# Refining a nanobody against a Burkholderia cupin protein

The starting design is a nanobody (VHH) of 125 residues, and it settles into no reliable position on its target, a cupin domain-containing protein from Burkholderia. All structures and binding effects here are computed, not measured.

Target, possibly one domain of the protein: MNGKIVTGSIHHANNFKPLTVEEGGWQTLKGNPATQVHDFVNNGTMWCALSTWEACAIRETINNYSSIQVLEGDLTITHGDEVIELTAGGLAFFTPGMEVVFEVKTHMREVFTVFGEFNA

Starting binder: QVQLVESGGGVVQPGRSLRLSCAASGSLDRLSIMGWYRQAPGKQRELVASIDSGGDYINYADSVKGRFTISRDNSKNTMYLQMNSLKPEDTAVYYCYAVRLGPSGIVSPKVYRYWGQGTQVTVSS

The predicted pose of the binder on its target:
């Protein structure tokens, strides 16, 4: 039912699902990008999940309003001339149309939220 | 890859009920939304009902609220639409659909949509 409070924990450690290359959509710049994901909410307008990444670099186009918080490891974000480095506790927010390079030097665990109209 | 197959359509009199089923096969552990669209002759497809993987977020078109109930049985990989108090305006081809979200990057989603072939529902006196 609409209006239910859904909760989760950034400390959640189980039920992560790997994504294969055919399920991802990034442009690889370095390494072999691989992620595992645990969804908290995935309801056609909001996707909120934990994800982990191994060392890699990717380019992606941001198509939705979104946020991330780095929970562990490192993330470097390049947008135009801006280069931003985040570690645990770092937050970043994105708007549609941004082209961004992400680099994970060691590994990264994050919680992300994306808003959209995914229900056709 | 996901394949969707509908069943349960048919011809019924106004006021009667039908139950549509959508059997899904393939990689189903990433489906975020399943649902039903319908298309009447000469009209655009319209959303009828949708349900998320946990069953927590359910949406209905205004025209079917209180009459139709969507449900999902993940153990059978099947979604259902119980259609009660059917009206002639419910006549349409009903399509099962599913949505899978994958990352197209660290924060960007990629939306994959899958459609069944449709099943005819005809409500006539």
């Amino acid at each position: 039912m609409n209006g239910k409070i859904v909760t989760g924990s950034i400390h959640h450690a189980n039920n992560f699902k790997p994504l294969t290359v055919e399920e991802g959509g990034w442009q690889t710049l370095k390494g072999n990008p691989a992620t595992q994901v645990h969804d908290f909410v995935n309801n056609g307008t909001m996707w909120c999940a934990l994800s982990t990444w191994e060392a890699c670099a990717i380019r992606e186009t941001i198509n939705n309003y979104s946020s991330i918080q780095v929970l562990e490891g490192d993330l470097t974000i390049t947008h135009g001339d801006e280069v931003i480095e985040l570690t645990a506790g770092g937050l970043a927010f994105f708007t549609p149309g941004m082209e961004v390079v992400f680099e994970v030097k060691t590994h990264m665990r994050e919680v992300f939220t994306v808003f959209g109209e995914f229900n056709a | 890859q996901v394949q969707l197959v509908e069943s349960g359509g048919g011809v019924v009199q106004p006021g009667r009920s039908l139950r549509l089923s959508c059997a899904a096969s393939g990689s189903l552990d990433r489906l975020s939304i399943m649902g039903w669209y319908r298309q009447a002759p000469g009209k655009q497809r319209e959303l009828v009902a949708s349900i998320d993987s946990g069953g927590d977020y359910i949406n209905y078109a205004d025209s079917v609220k209180g009459r139709f109930t969507i449900s999902r049985d993940n153990s059978k990989n099947t979604m259902y639409l119980q259609m009660n108090s059917l009206k002639p305006e419910d006549t349409a081809v009903y399509y099962c659909y599913a949505v899978r979200l994958g990352p197209s990057g660290i924060v960007s989603p990629k939306v994959y949509r899958y459609w069944g072939q449709g099943t005819q529902v005809t409500v006539s006196s």

Residues are numbered sequentially along each chain, not by an antibody scheme. Each round modifies the template, meaning the best design so far, and is compared with it.

## Round 1

The first change is L to W at position 101, in CDR3. With the binder unplaced, L101 has no dependable partners. The mutation is predicted to compromise affinity for the target. The tryptophan version also lacks a convincing pose, so contacts cannot explain the decline. The starting design remains the template.

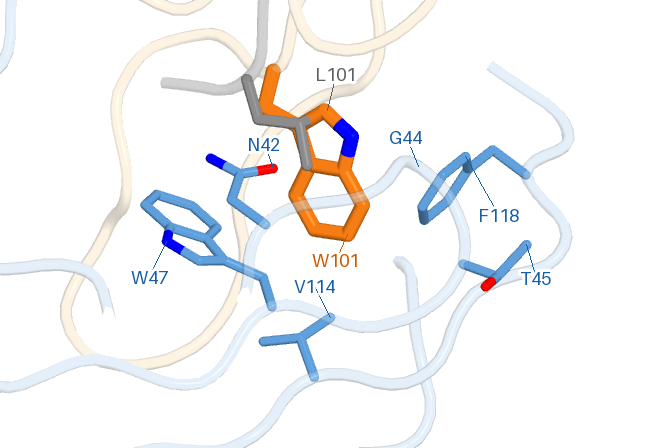
L to W at position 101 near target N42, W47 and F118, with the old side chain gray, the new one orange and target residues blue. The close-ups each come from a single predicted structure, whose polar contacts are dashed; some don't hold up in repeat predictions, and the text doesn't count them.

## Round 2

This round pairs S to N at position 32, in CDR1, with V to I at position 107, in CDR3. Neither old residue has established contacts. Under these changes, predicted affinity goes down. The placement is still uncertain and offers no explanation, and both changes are dropped.

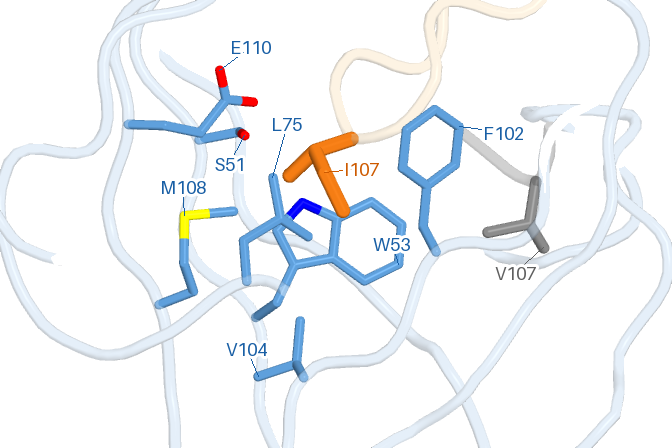
V to I at position 107 near target W53, L75 and F102, with the old binder laid onto the new pose.

## Round 3

Next is G to V at position 102, a CDR3 glycine with no known partners. The change leaves the binder's predicted hold on the target far tighter. A credible pose emerges, although the valine only grazes target L19, E23 and W47. Valine permits fewer backbone conformations than glycine, so it may work by steadying the loop in a shape that fits. This design becomes the template.

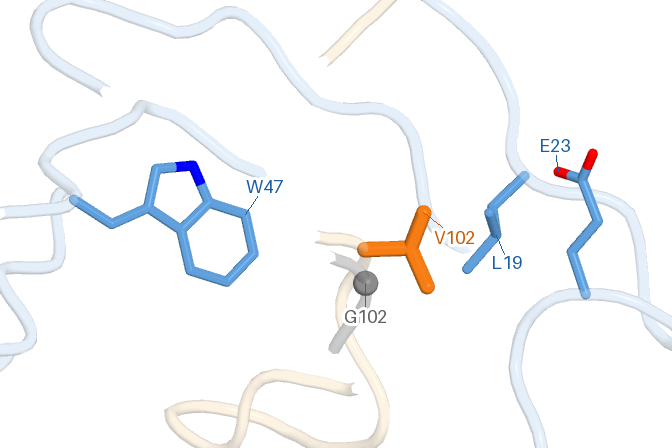
G to V at position 102 near target L19, E23 and W47.

## Round 4

Two CDR3 neighbors change: G to N at position 105 and I to W at position 106. G105 brushes target W26, W53, I58 and E60. I106 nestles against target W53, I58, F102 and M108, while its backbone hydrogen-bonds to E60. The double mutation severely compromises predicted affinity, and the pose becomes unreliable. Tryptophan may overfill the hydrophobic pocket, or the loop may need glycine's flexibility. Neither change is kept.

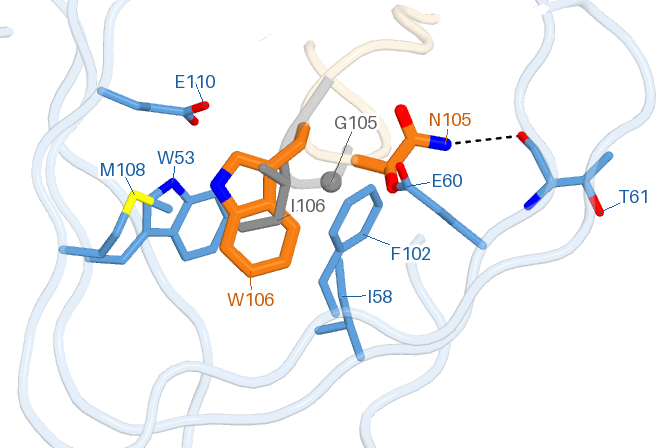
G to N at position 105 and I to W at position 106 near target W53, I58, E60 and F102.

## Round 5

The change is L to T at position 101, where leucine now rests against target W47 and F118. Under it, modelled affinity goes down. Threonine touches target N42 and W47 but no longer F118, and binder Y97, V99 and R113 lose packing at the target's C-terminal end. The shorter, more polar side chain probably cannot span both aromatic rings. Leucine stays.

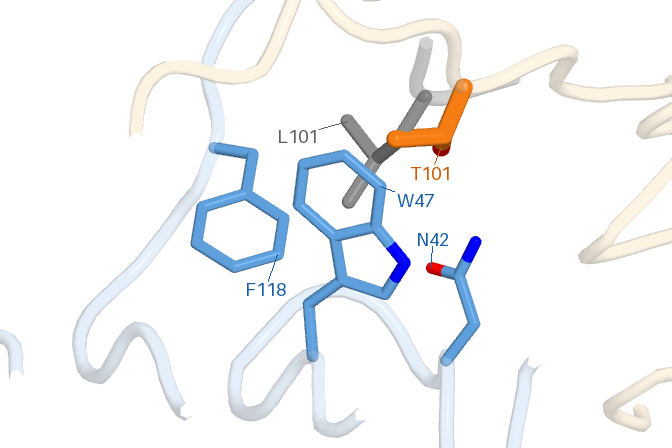
L to T at position 101 near target N42, W47 and F118.

## Round 6

Here V to W at position 99 accompanies L to F at position 101. Both old CDR3 residues lean on target F118, and L101 also meets W47. The pair leaves the predicted hold far looser, with no dependable pose. Two added aromatic side chains may crowd this patch, though their effects cannot be separated. The template stands.

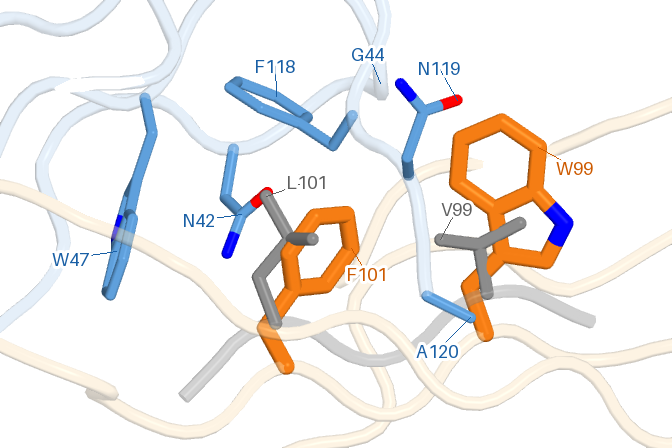
V to W at position 99 and L to F at position 101 near target W47, F118 and N119.

## Round 7

This round makes two CDR3 changes, Y to N at position 97 and R to N at position 100. Y97 lies against target A120, and R100 forms a salt bridge with target E23. The double mutation is expected to compromise affinity. Binder N97 only skims A120, and N100 has no lasting partner. Binder R30 gains packing on target L19, and R113 gains a hydrogen bond to the target N119 backbone, but these apparently do not repay the lost ring and charge. Both changes are dropped.

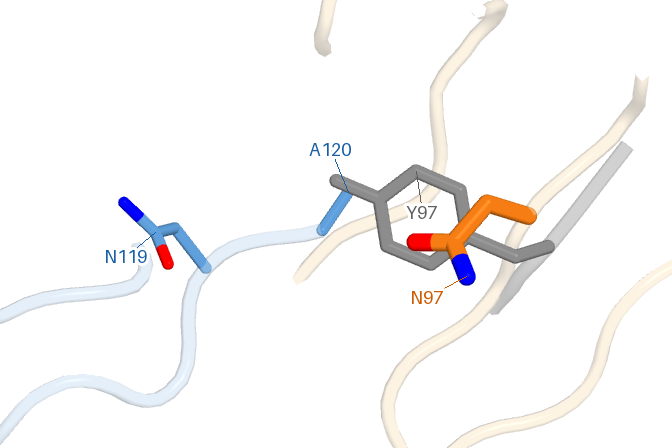
Y to N at position 97 near target N119 and A120.

## Round 8

The changes are I to P at position 58, in CDR2, and P to G at position 103, in CDR3. Binder I58 just reaches target M1, whereas P103 sits against target L19, T35 and W47. Under the pair, predicted affinity falls steeply and the pose is no longer trustworthy. Glycine removes both a packing surface and a backbone restraint, while the new proline could distort CDR2. Either might be responsible, and neither is kept.

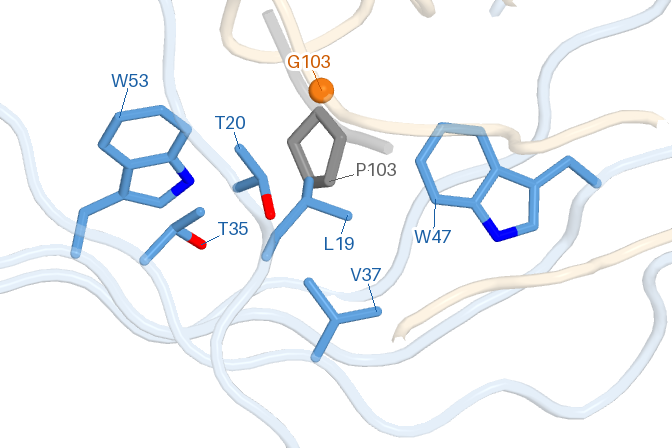
P to G at position 103 near target L19, T35, V37 and W47.

## Round 9

R to H at position 30, in CDR1, comes with I to Y at position 106. R30 lightly touches target K17, D39 and N42, and I106 occupies the pocket by target W53 and F102. The changes leave the modelled hold looser. Yet H30 packs against target L19, Y106 adds target C56, L75 and V104 to its neighbors, and binder V107 reaches target S66. These gains do not explain the decline, and the template stands.

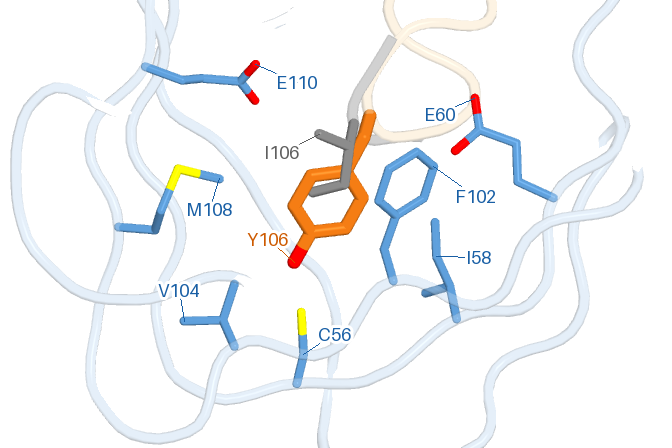
I to Y at position 106 near target C56, I58, F102 and V104.

## Round 10

The change is P to H at position 109, in CDR3, where proline fits against target W47, V114 and F118. This mutation compromises predicted affinity. Histidine keeps W47 and F118 and hydrogen-bonds to target N64, but loses V114. The compact, nonpolar proline probably suits this hollow better and helps set the loop's shape, so it stays.

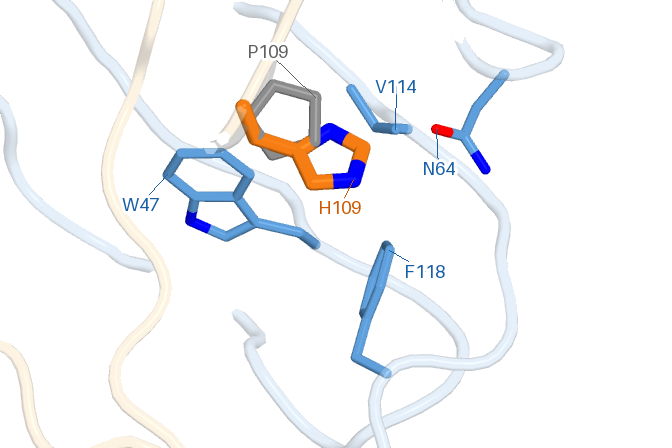
P to H at position 109 near target W47, N64, V114 and F118.

## Round 11

This round combines L to H at position 101 with P to W at position 109. Both old residues contact target W47 and F118, and the proline also meets V114. Under these changes, computed affinity drops sharply, and no reliable pose remains. Two aromatic replacements around the same target rings plausibly spoil a close fit. Both are discarded.

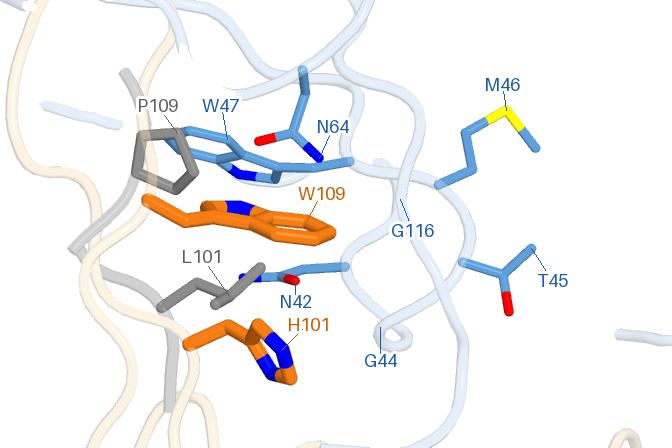
L to H at position 101 and P to W at position 109 near target N42, W47 and N64.

## Round 12

The change is I to S at position 58, a binder residue that only brushes target M1. It leaves the predicted hold about as it was. Serine makes equally faint contact with target M1 and N2, suggesting that this peripheral side chain contributes little. The template keeps isoleucine.

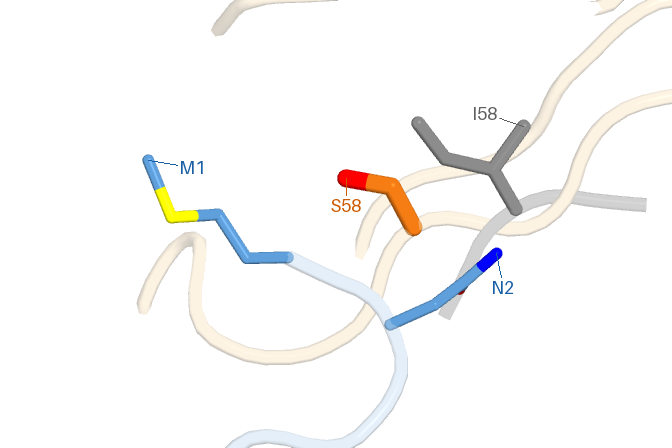
I to S at position 58 near target M1 and N2.

## Round 13

L to F at position 31, in CDR1, joins S to F at position 108, in CDR3. L31 grazes target N42. S108 hydrogen-bonds to target E60 through both backbone and side chain, and also to the target T61 backbone. The double mutation is predicted to compromise affinity severely, and the placement turns uncertain. Phenylalanine lacks serine's hydroxyl and needs much more room, a likely cause, although position 31 may contribute. Neither change is kept.

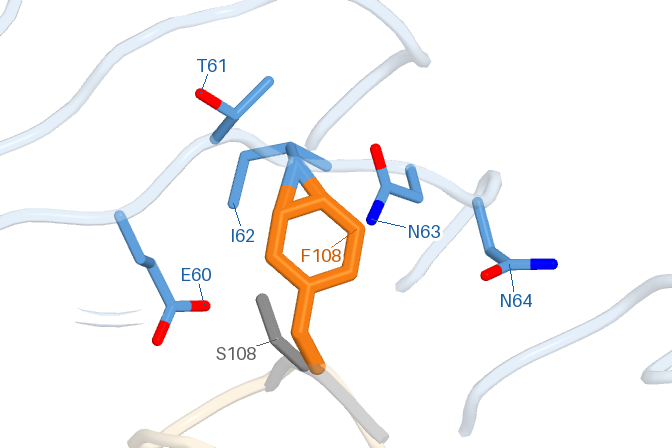
S to F at position 108 near target E60, T61 and N64.

## Round 14

The changes are Y to D at position 57, in CDR2, and V to L at position 99. Y57 rests on target N43, and V99 on target F118. Under the pair, predicted affinity holds roughly steady. D57 hydrogen-bonds to target N43 and the M1 backbone, and L99 preserves the F118 contact. Binder Y97 gains packing on target N119 while binder D52 loses it on N43. Gains and losses seem to balance, and the template stands.

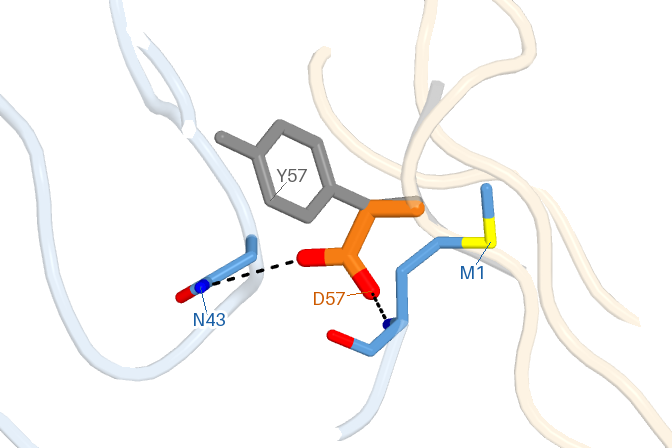
Y to D at position 57 near target M1 and N43, with the old binder laid onto the new pose.

## Round 15

I to Y at position 106 now appears alone, replacing the isoleucine that contacts target W53, I58, F102 and M108. It leaves the modelled hold looser. Tyrosine retains those neighbors and the backbone bond to target E60, and adds target L75 and V104, but binder V107 trades target F94 for S66. The larger ring may displace its neighbor or bury its hydroxyl unfavorably, so touching more residues need not mean a better fit. Isoleucine stays.

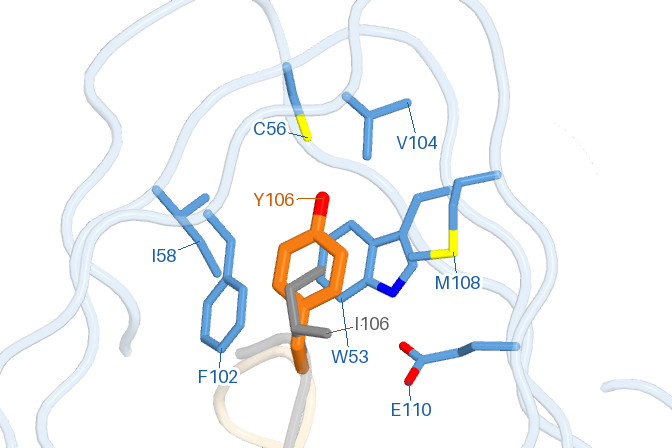
I to Y at position 106 near target W53, I58, F102 and M108.

## Round 16

The change is P to R at position 109, the proline seated among target W47, V114 and F118. The mutation greatly compromises predicted affinity, leaving no credible pose. A long, charged side chain probably suits this nonpolar hollow poorly and, like histidine and tryptophan, gives up proline's rigidity. It is discarded.

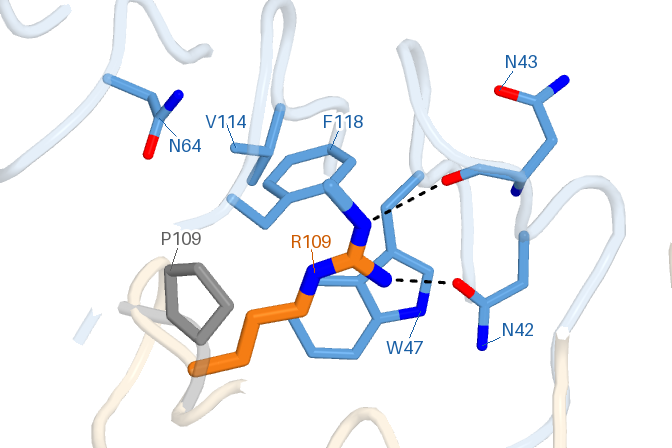
P to R at position 109 near target W47, V114 and F118.

## Round 17

Two CDR1 residues change: I to V at position 33 and M to V at position 34. I33 skims target N43 and N119, and M34 has no persistent target contact. Under these changes, predicted affinity goes up. V33 packs against target N43, V34 stays off the interface, and binder R113 gains a hydrogen bond to the target N119 backbone. The smaller side chains may let CDR1 seat more closely, though neither can be credited alone. Both enter the template.

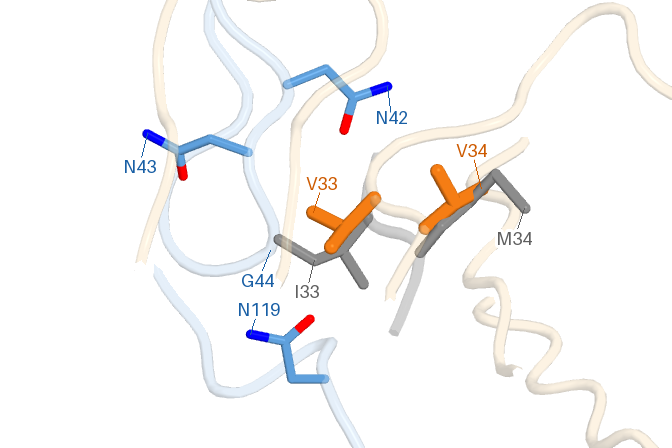
I to V at position 33 and M to V at position 34 near target N42, N43 and N119.

## Round 18

V to M at position 99 is paired with S to G at position 104, both in CDR3. V99 contacts target F118, while S104 hydrogen-bonds to target W26 and the E22 backbone. The pair leaves the predicted hold tighter.

M99 keeps the F118 contact, and binder G104 only brushes target G24 and W26. Binder Y97 gains packing on target N119 and a hydrogen bond to the A120 backbone, and V102 settles onto target L19. Lost are serine's bonds and the links from binder R30, V111 and R113 to target D39, F118 and E117, respectively. Flexible methionine, a freer turn at glycine, or both may help the loop settle. Both changes are carried forward.

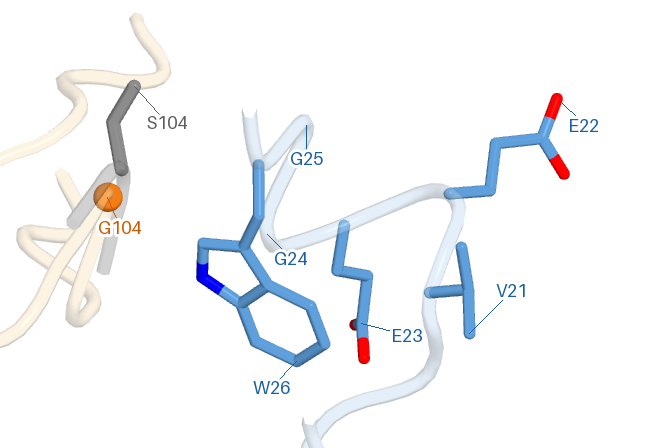
S to G at position 104 near target E22, G24 and W26.

## The resulting design

The best design is that of round 18, with valine at positions 33, 34 and 102, methionine at 99 and glycine at 104. Its interface is confidently modelled, and its predicted binding is far better than that of the start.

Final binder: QVQLVESGGGVVQPGRSLRLSCAASGSLDRLSVVGWYRQAPGKQRELVASIDSGGDYINYADSVKGRFTISRDNSKNTMYLQMNSLKPEDTAVYYCYAMRLVPGGIVSPKVYRYWGQGTQVTVSS

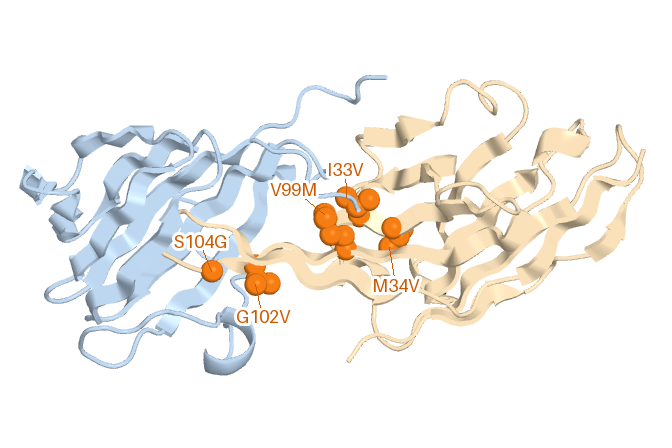
The whole final complex, with the target pale blue, the binder pale orange and side chains that differ from the start as orange spheres.

## What this target wants

The predictions favor an interface carried by a well-shaped CDR3 with closely fitting nonpolar side chains. Binder L101 and P109 share target W47 and F118, and P103 covers target L19, T35, V37 and W47. Binder I106 and V107 fill the hydrophobic region around target F102. Valine at binder position 102, the one isolated improvement, probably supports this arrangement. Position 99 accepts valine, leucine or methionine against target F118.

Polar contacts frame this core. The favored design keeps a small hydroxyl at binder position 108 by target E60 and T61, a positive charge at 100 for target E23, and tyrosine at 97 by the target's C-terminus. Binder S32 and V33 meet target N42 and N43, while the CDR2 edge tolerates serine at 58 and, alongside leucine at 99, aspartate at 57.

The predictions argue against tyrosine at binder position 106, tryptophan or threonine at 101, and histidine or arginine at 109. Evidence from paired changes also discourages bulky rings at 99, 106 and 108 and glycine at 103. Overall, they favor preserving the loop's fit over adding bulk to reach more of the target.